Interviewer: How can a nanobody grip a site that mixes aromatic and aliphatic side chains with charges and exposed backbone? The target is a response regulator receiver protein from Sphingobacteriaceae.

Target sequence: MSKKIIVIEDNHDILDMIAYILEDEGYQVISSLNSEPLEDVENHKPNLILLDDWLPDSYGHDLCRELKASPATAHIPVLLISSVRNLQEIALECNADGFIRKPFDIEYLISTVRHHLDVKPLETSGH

Starting nanobody: EVQLVESGGGLVQAGGSLRLSCVASGIDLRFSALAWYRQPPGNERDWVATIEQGYTEYADSVKGRFTVSRDNAKNTLYLQMNSLEPEDTATYYCWDFFDNIWGQGTLVTVSS

Predicted complex (target, then binder):
């Protein structure tokens, strides 16, 4: 069964491009312009969530923090996508598993997604 | 599997320079989000610099004095530190965000 990815991005053209790239890599993609699919994550059972930070109905980092705080969803890798200057700091503060800065290289998107689908969830570190 | 090993630390007088190295194995630095952190004696780890894709970013306290770079052929991350100040004294760590892996650290001591 192919891996399932939820992609949330409020720019229609960017969302279509990401979905096309990931579908071409063999993933099942649930794409949305807003956070609605995250209301039913347990039913969708995604293997990874790509999450734009600036959404019309919320901030992605707040949604990420909620997903990581719930035992039912905390195991799902979350990658933030954004052009914001302090993206690494935001990702760390919300316990995101990774991040992708816009604009991105297609190969970087593919490699980063593949990496997080192949790696066990992050553990508490001693930093 | 993934390992980061820092080197290049030492004792230097204020105003001097050092270059730190972080050799990576088990990952491809082209497709990683990497950072330098430092831990001053008796303090928490502080972010120093980040490199990911073609983007670099620096903490305000080191901007203009420190430069991060990488050599993909050697799978090595560098931190060039110029115009060093006693406040730069710390153990310096490289960090792989995606794997949450830290190196062992290399000590930099800047004397006045």

Designer: It must cover the greasy parts while giving buried polar groups partners. All structures here are models, and every binding effect is a prediction drawn from them. Mutations are always in the binder, and numbering runs sequentially along each chain.

Interviewer: The first round makes Y55F and F98Y. Tyr55 in CDR2 touches target Arg101 and hydrogen-bonds to Arg85's backbone; Phe98 in CDR3 contacts target Gly98, Tyr108, Thr112 and His116. Is this bad news for binding?

Designer: Yes, predicted binding falls sharply. Tyr98 adds hydrogen bonds to target Tyr108 and Phe99's backbone, but Phe55 loses its backbone bond. That missing hydroxyl may matter, though neither mutation is isolated.

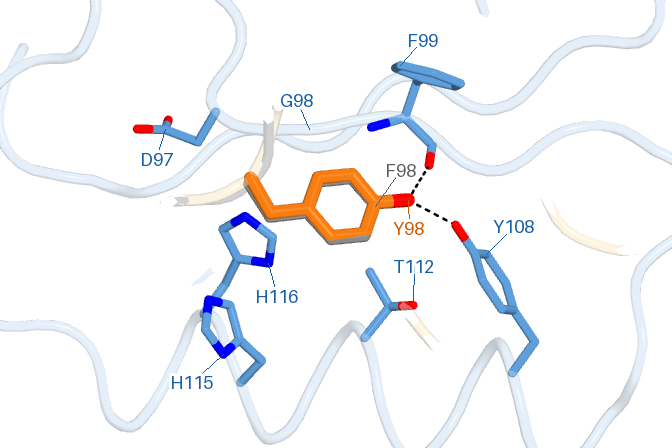
F98Y near target Phe99 and Tyr108, with the old side chain gray, the new one orange and target residues blue. Dashes in these pictures mark polar contacts in a single prediction; the text goes by what most predictions agree on, which may be fewer bonds.

Interviewer: Next come T50N and E52L in CDR2. Thr50 hydrogen-bonds to target Gln88, while Glu52 touches target Phe99 and salt-bridges Arg101. Better or worse than the starting design?

Designer: Far worse in the prediction, with no reliable binding arrangement. Leucine cannot pair with arginine, and asparagine may fit Gln88 poorly.

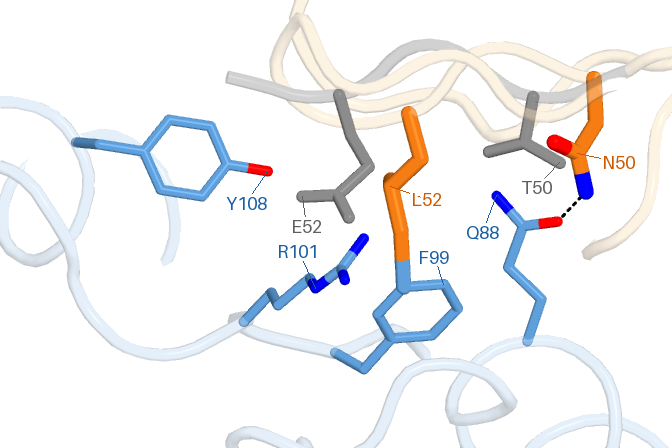
T50N and E52L near target Gln88, Phe99 and Arg101.

Interviewer: Consider F97R with F98R. Phe97 in CDR3 nestles among target Gln88, Ala91, Leu92, Asp97, Gly98 and Phe99, while Phe98 reaches Tyr108. Does binding improve or worsen?

Designer: It is expected to worsen greatly, and the binder's placement becomes uncertain. Burying charges in place of rings is probably costly.

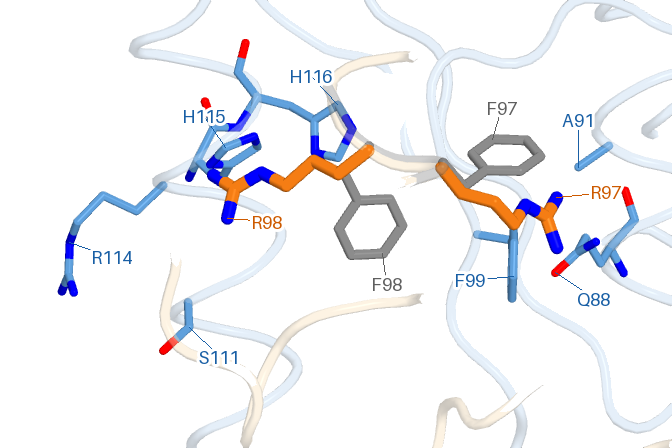
F97R and F98R, overlaid on the earlier pose, near target Ala91, Phe99 and His115.

Interviewer: In CDR1, Phe31 rests against target Glu107, Tyr108 and Ser111, and Ser32 grazes Tyr108. How do F31E and S32A change affinity?

Designer: They probably lower it greatly; no dependable complex emerges. Glutamate removes a ring and could repel target Glu107.

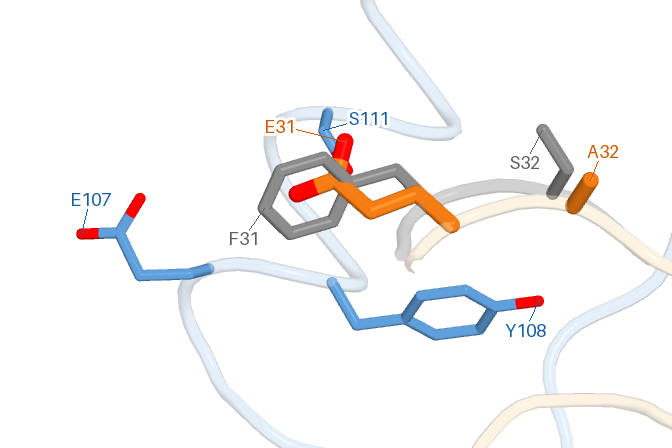
F31E and S32A near target Glu107, Tyr108 and Ser111.

Interviewer: Now L34Y and Y55I. Leu34 in CDR1 only brushes target Gln88; Tyr55 meets target Arg85 and Arg101. Bad news?

Designer: Yes, very bad by prediction, with no settled pose. Isoleucine lacks tyrosine's flat face and hydroxyl, while Tyr34 might disturb the binder's fold.

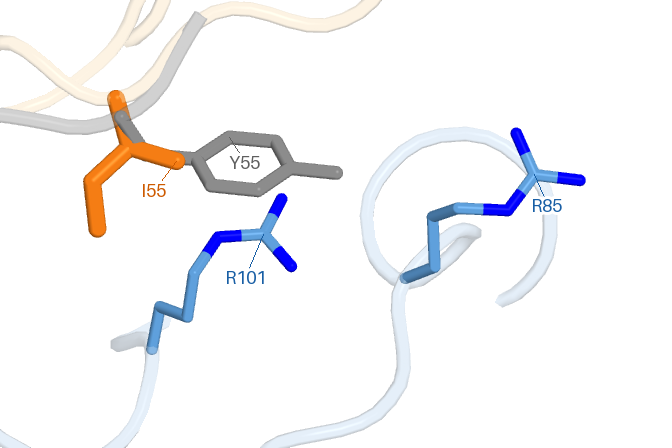
Y55I near target Arg85 and Arg101.

Interviewer: Take F97N and N100F in CDR3. Phe97 lies by target Ala91 and Leu92, while Asn100 skims the target's tail. Better or worse?

Designer: Predicted binding is worse. Asn97 keeps only target Gln88 and Phe99. Phe100 reaches target Asp97 and binder Tyr37 bonds to Gln88, but these gains apparently cannot replace the lost hydrophobic contact.

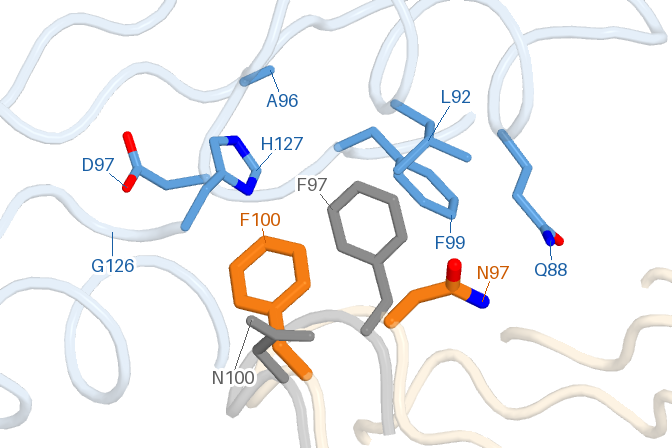
F97N and N100F near target Gln88, Leu92, Asp97 and Phe99.

Interviewer: What about L29V and F31Y in CDR1? Leu29 has no lasting target contact; Phe31 covers target Glu107, Tyr108 and Ser111. Do they improve or worsen binding?

Designer: They improve modeled binding, and this becomes the current lead. Tyr31 keeps the same neighbors and Val29 stays clear. Binder Tyr55 gains a bond to target Pro103's backbone, and Phe98 reaches target His115. A hydroxyl may suit this polar edge, but the credit cannot be divided.

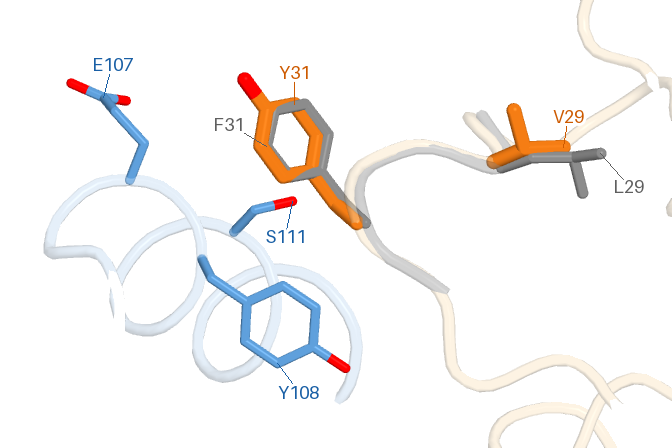
F31Y and L29V, with target Glu107, Tyr108 and Ser111.

Interviewer: On that lead come E52Q and F98Y. Glu52 salt-bridges target Arg101; Phe98 contacts target Gly98, Thr112, His115 and His116. How does affinity change?

Designer: It probably rises, so both carry forward. Gln52 hydrogen-bonds to target Tyr108 and the backbones of Phe99 and Arg101. Tyr98 also bonds to Tyr108 and Phe99's backbone, and binder Ser32's backbone gains a bond to Tyr108. An amide both donates and accepts, which may suit this spot better than a charge.

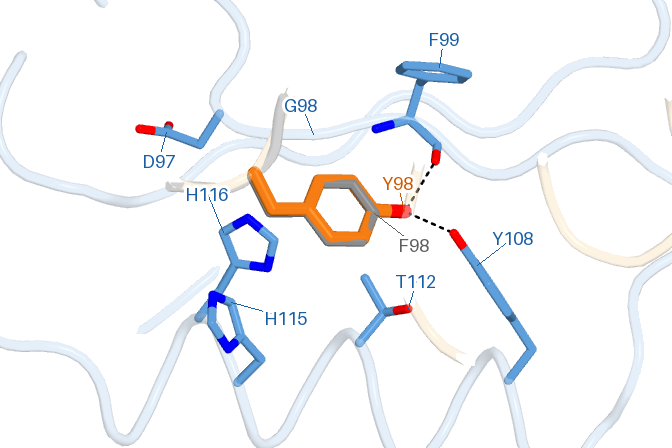
F98Y near target Phe99, Tyr108 and His116.

Interviewer: Next are T50W and Y98Q. Thr50 bonds to target Gln88, and Tyr98 sits against target Tyr108, Thr112 and His116. Is that bad news?

Designer: Yes, the predicted loss is large, and docking becomes unreliable. Tryptophan may crowd Gln88, while glutamine gives up the ring.

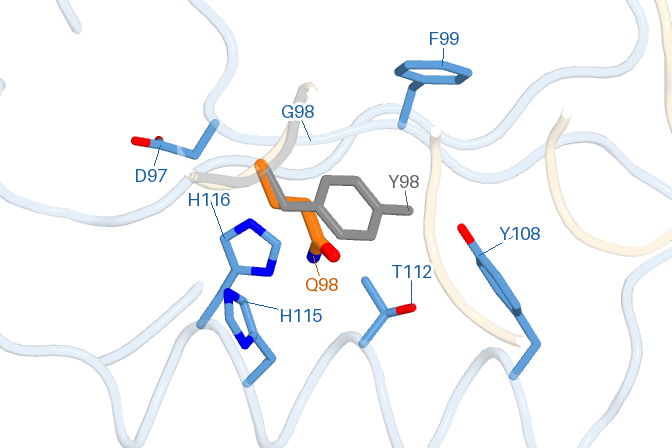
Y98Q, overlaid on the earlier pose, near target Tyr108, Thr112 and His116.

Interviewer: Then G54E and Y98F. Gly54 in CDR2 has no persistent target contact; Tyr98 bonds to target Tyr108 and Phe99. Better or worse than the current lead?

Designer: Better, as computed, and both are kept. Phe98 retains the ring contacts without the hydrogen bonds, suggesting that the hydroxyl is dispensable. Glu54 finds no stable partner, so contacts don't explain the gain.

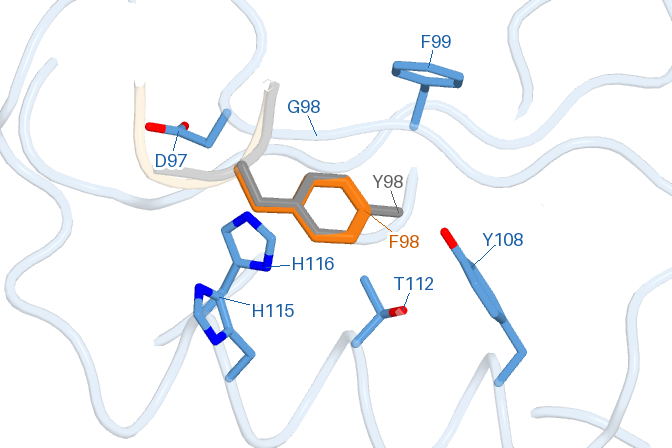
Y98F near target Phe99, Tyr108 and His116.

Interviewer: Now Y55D and F97W. Tyr55 leans on target Arg101 and Pro103, and Phe97 fits between target Leu92 and Phe99. Does binding improve or worsen?

Designer: Predicted binding worsens severely, without a credible complex. Tryptophan may be too large for that space, and aspartate cannot cover what tyrosine does.

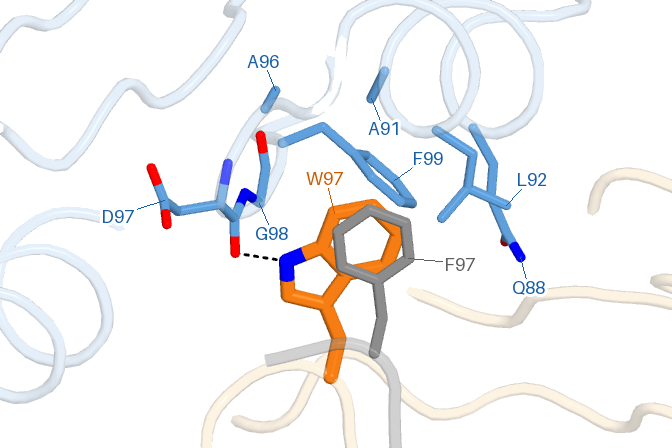
F97W near target Ala91, Leu92 and Phe99.

Interviewer: How do Y55R and F98L change affinity? Tyr55 bonds to target Pro103's backbone beside Arg101; Phe98 spans target Tyr108 to His116.

Designer: They probably reduce it steeply, and the pose is unresolved. Arg55 could repel Arg101, and leucine, though hydrophobic, lacks a broad face.

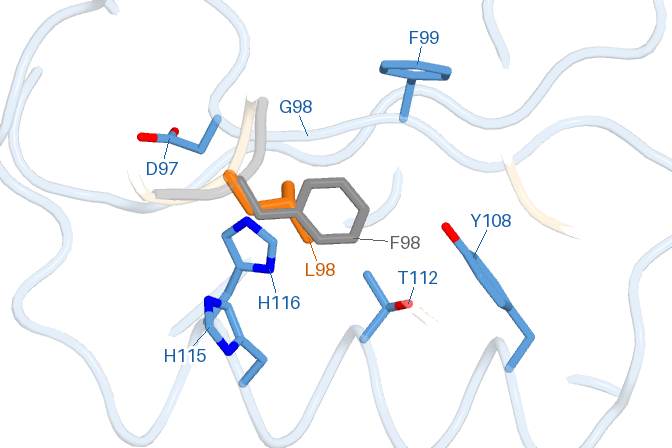
F98L, overlaid on the earlier pose, near target Tyr108, Thr112 and His116.

Interviewer: This round pairs Y31K with F98Y. Tyr31 covers target Glu107, Tyr108 and Ser111, and Phe98 also touches Tyr108. Bad news?

Designer: Yes, a large predicted drop. Lys31 only grazes Tyr108 and Ser111, with no salt bridge to Glu107, and Tyr98 slips off Tyr108. Since an earlier lead tolerates Tyr98, losing the ring at 31 is the likelier cause.

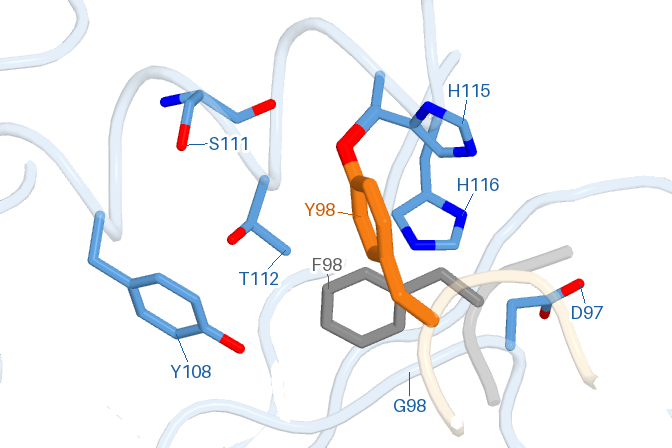
F98Y near target Tyr108, Thr112, His115 and His116.

Interviewer: In CDR3, Trp95 touches target Leu92 and Asp99 hydrogen-bonds to target His115. Do W95Y and D99E leave binding better or worse?

Designer: Worse, in the model. Glu99 keeps the bond and adds a salt bridge to target Lys120, but Tyr95 loses Leu92. An exposed ion pair may not repay that lost hydrophobic contact.

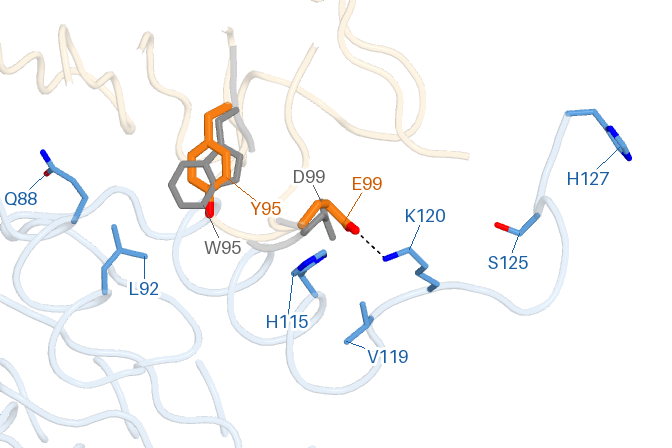
D99E and W95Y near target Leu92, His115 and Lys120.

Interviewer: Next, Y55Q and F97I. Tyr55 contacts target Arg101 and Pro103; Phe97 contacts target Ala91, Leu92 and Phe99. Do they improve or worsen binding?

Designer: They should worsen it greatly, as no trustworthy pose is predicted. Polarity at 55 and greasiness at 97 survive, so ring shape seems to matter at one or both.

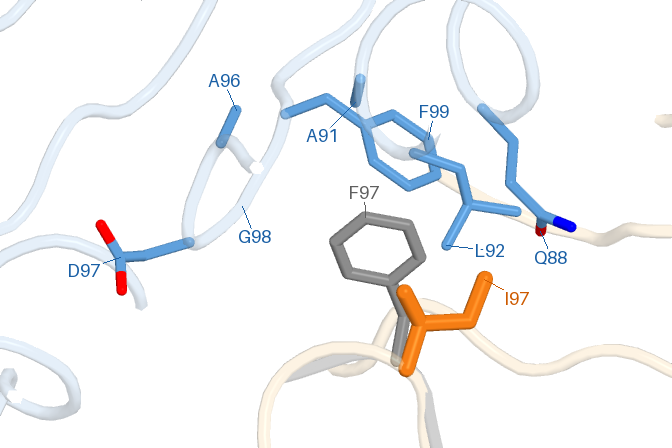
F97I, overlaid on the earlier pose, near target Ala91, Leu92 and Phe99.

Interviewer: Ser32's backbone bonds to target Tyr108. Glu57 in CDR2 touches target Arg85, bonds to Asn86's backbone and salt-bridges Arg101. How do S32W and E57W change affinity?

Designer: They probably lower it drastically. The binder adopts another pose, with Trp57 against target Ile21, Ile106 and Ile110 and Trp32 out of steady contact. Added bulk and lost charge pairing plausibly undo the original fit.

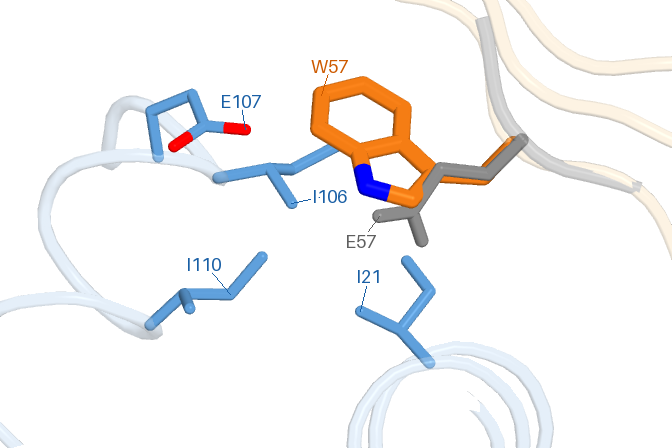
E57W near target Ile21, Ile106 and Ile110, with the old binder overlaid on the new pose.

Interviewer: Consider A33Y and Q52Y. Ala33 in CDR1 touches target Phe99; Gln52 bonds to target Phe99, Arg101 and Tyr108. Is this bad news?

Designer: Yes, modeled binding is much weaker and the placement doubtful. Both rings probably compete for tight space beside Phe99, and the amide is gone.

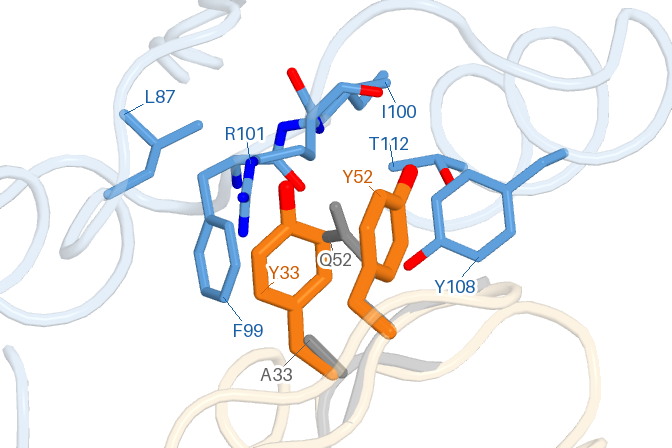
Q52Y and A33Y, overlaid on the earlier pose, near target Phe99, Arg101 and Tyr108.

Interviewer: Now Y31N and Q52R. Tyr31 lies against target Tyr108, and Gln52 bonds to the target's backbone at Phe99 and Arg101. Better or worse than the current lead?

Designer: Far worse by prediction, with no convincing complex. Asparagine offers little surface, and arginine likely crowds or repels Arg101.

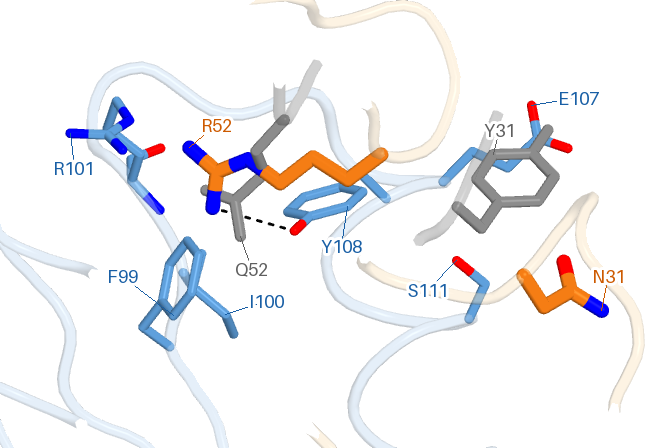
Q52R and Y31N near target Phe99, Arg101 and Tyr108.

Interviewer: Which design comes out best overall?

Designer: The one carrying L29V, F31Y, E52Q and G54E. Its predicted binding is far better than the start's, and its interface is modeled with confidence.

Final sequence: EVQLVESGGGLVQAGGSLRLSCVASGIDVRYSALAWYRQPPGNERDWVATIQQEYTEYADSVKGRFTVSRDNAKNTLYLQMNSLEPEDTATYYCWDFFDNIWGQGTLVTVSS

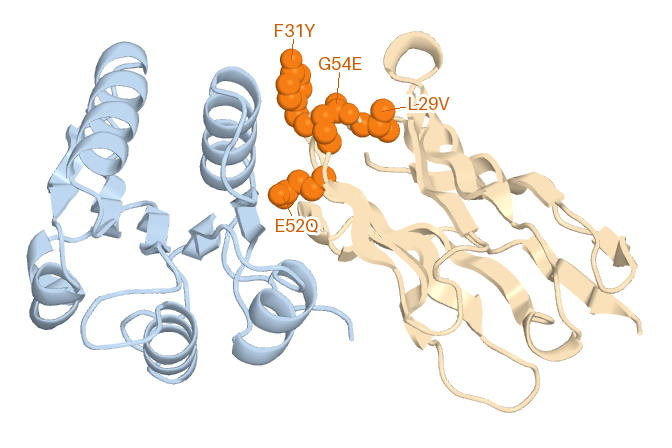
The final complex, with the target pale blue, the binder pale orange and side chains that differ from the start as orange spheres.

Interviewer: What does this target want from a binder?

Designer: The predictions favor aromatic rings around a polar center, though paired mutations leave individual contributions uncertain. In CDR3, they favor Phe97 between target Leu92 and Phe99, Trp95 against Leu92, and phenylalanine or tyrosine at 98 against Tyr108 and His116. In CDR1, they favor a ring at 31, tyrosine in the best design, followed by small residues at 32 and 33.

In CDR2, they favor Gln52 bonding to the target's backbone and Tyr108, Thr50 meeting Gln88, Tyr55 against Arg101 and Pro103, and Glu57 pairing with Arg101. Binder Gln53 also bonds to the target's backbone, but is never varied. The things to avoid are charged or nonaromatic replacements for those rings, extra bulk in snug positions, and trading hydrophobic contact for a peripheral salt bridge.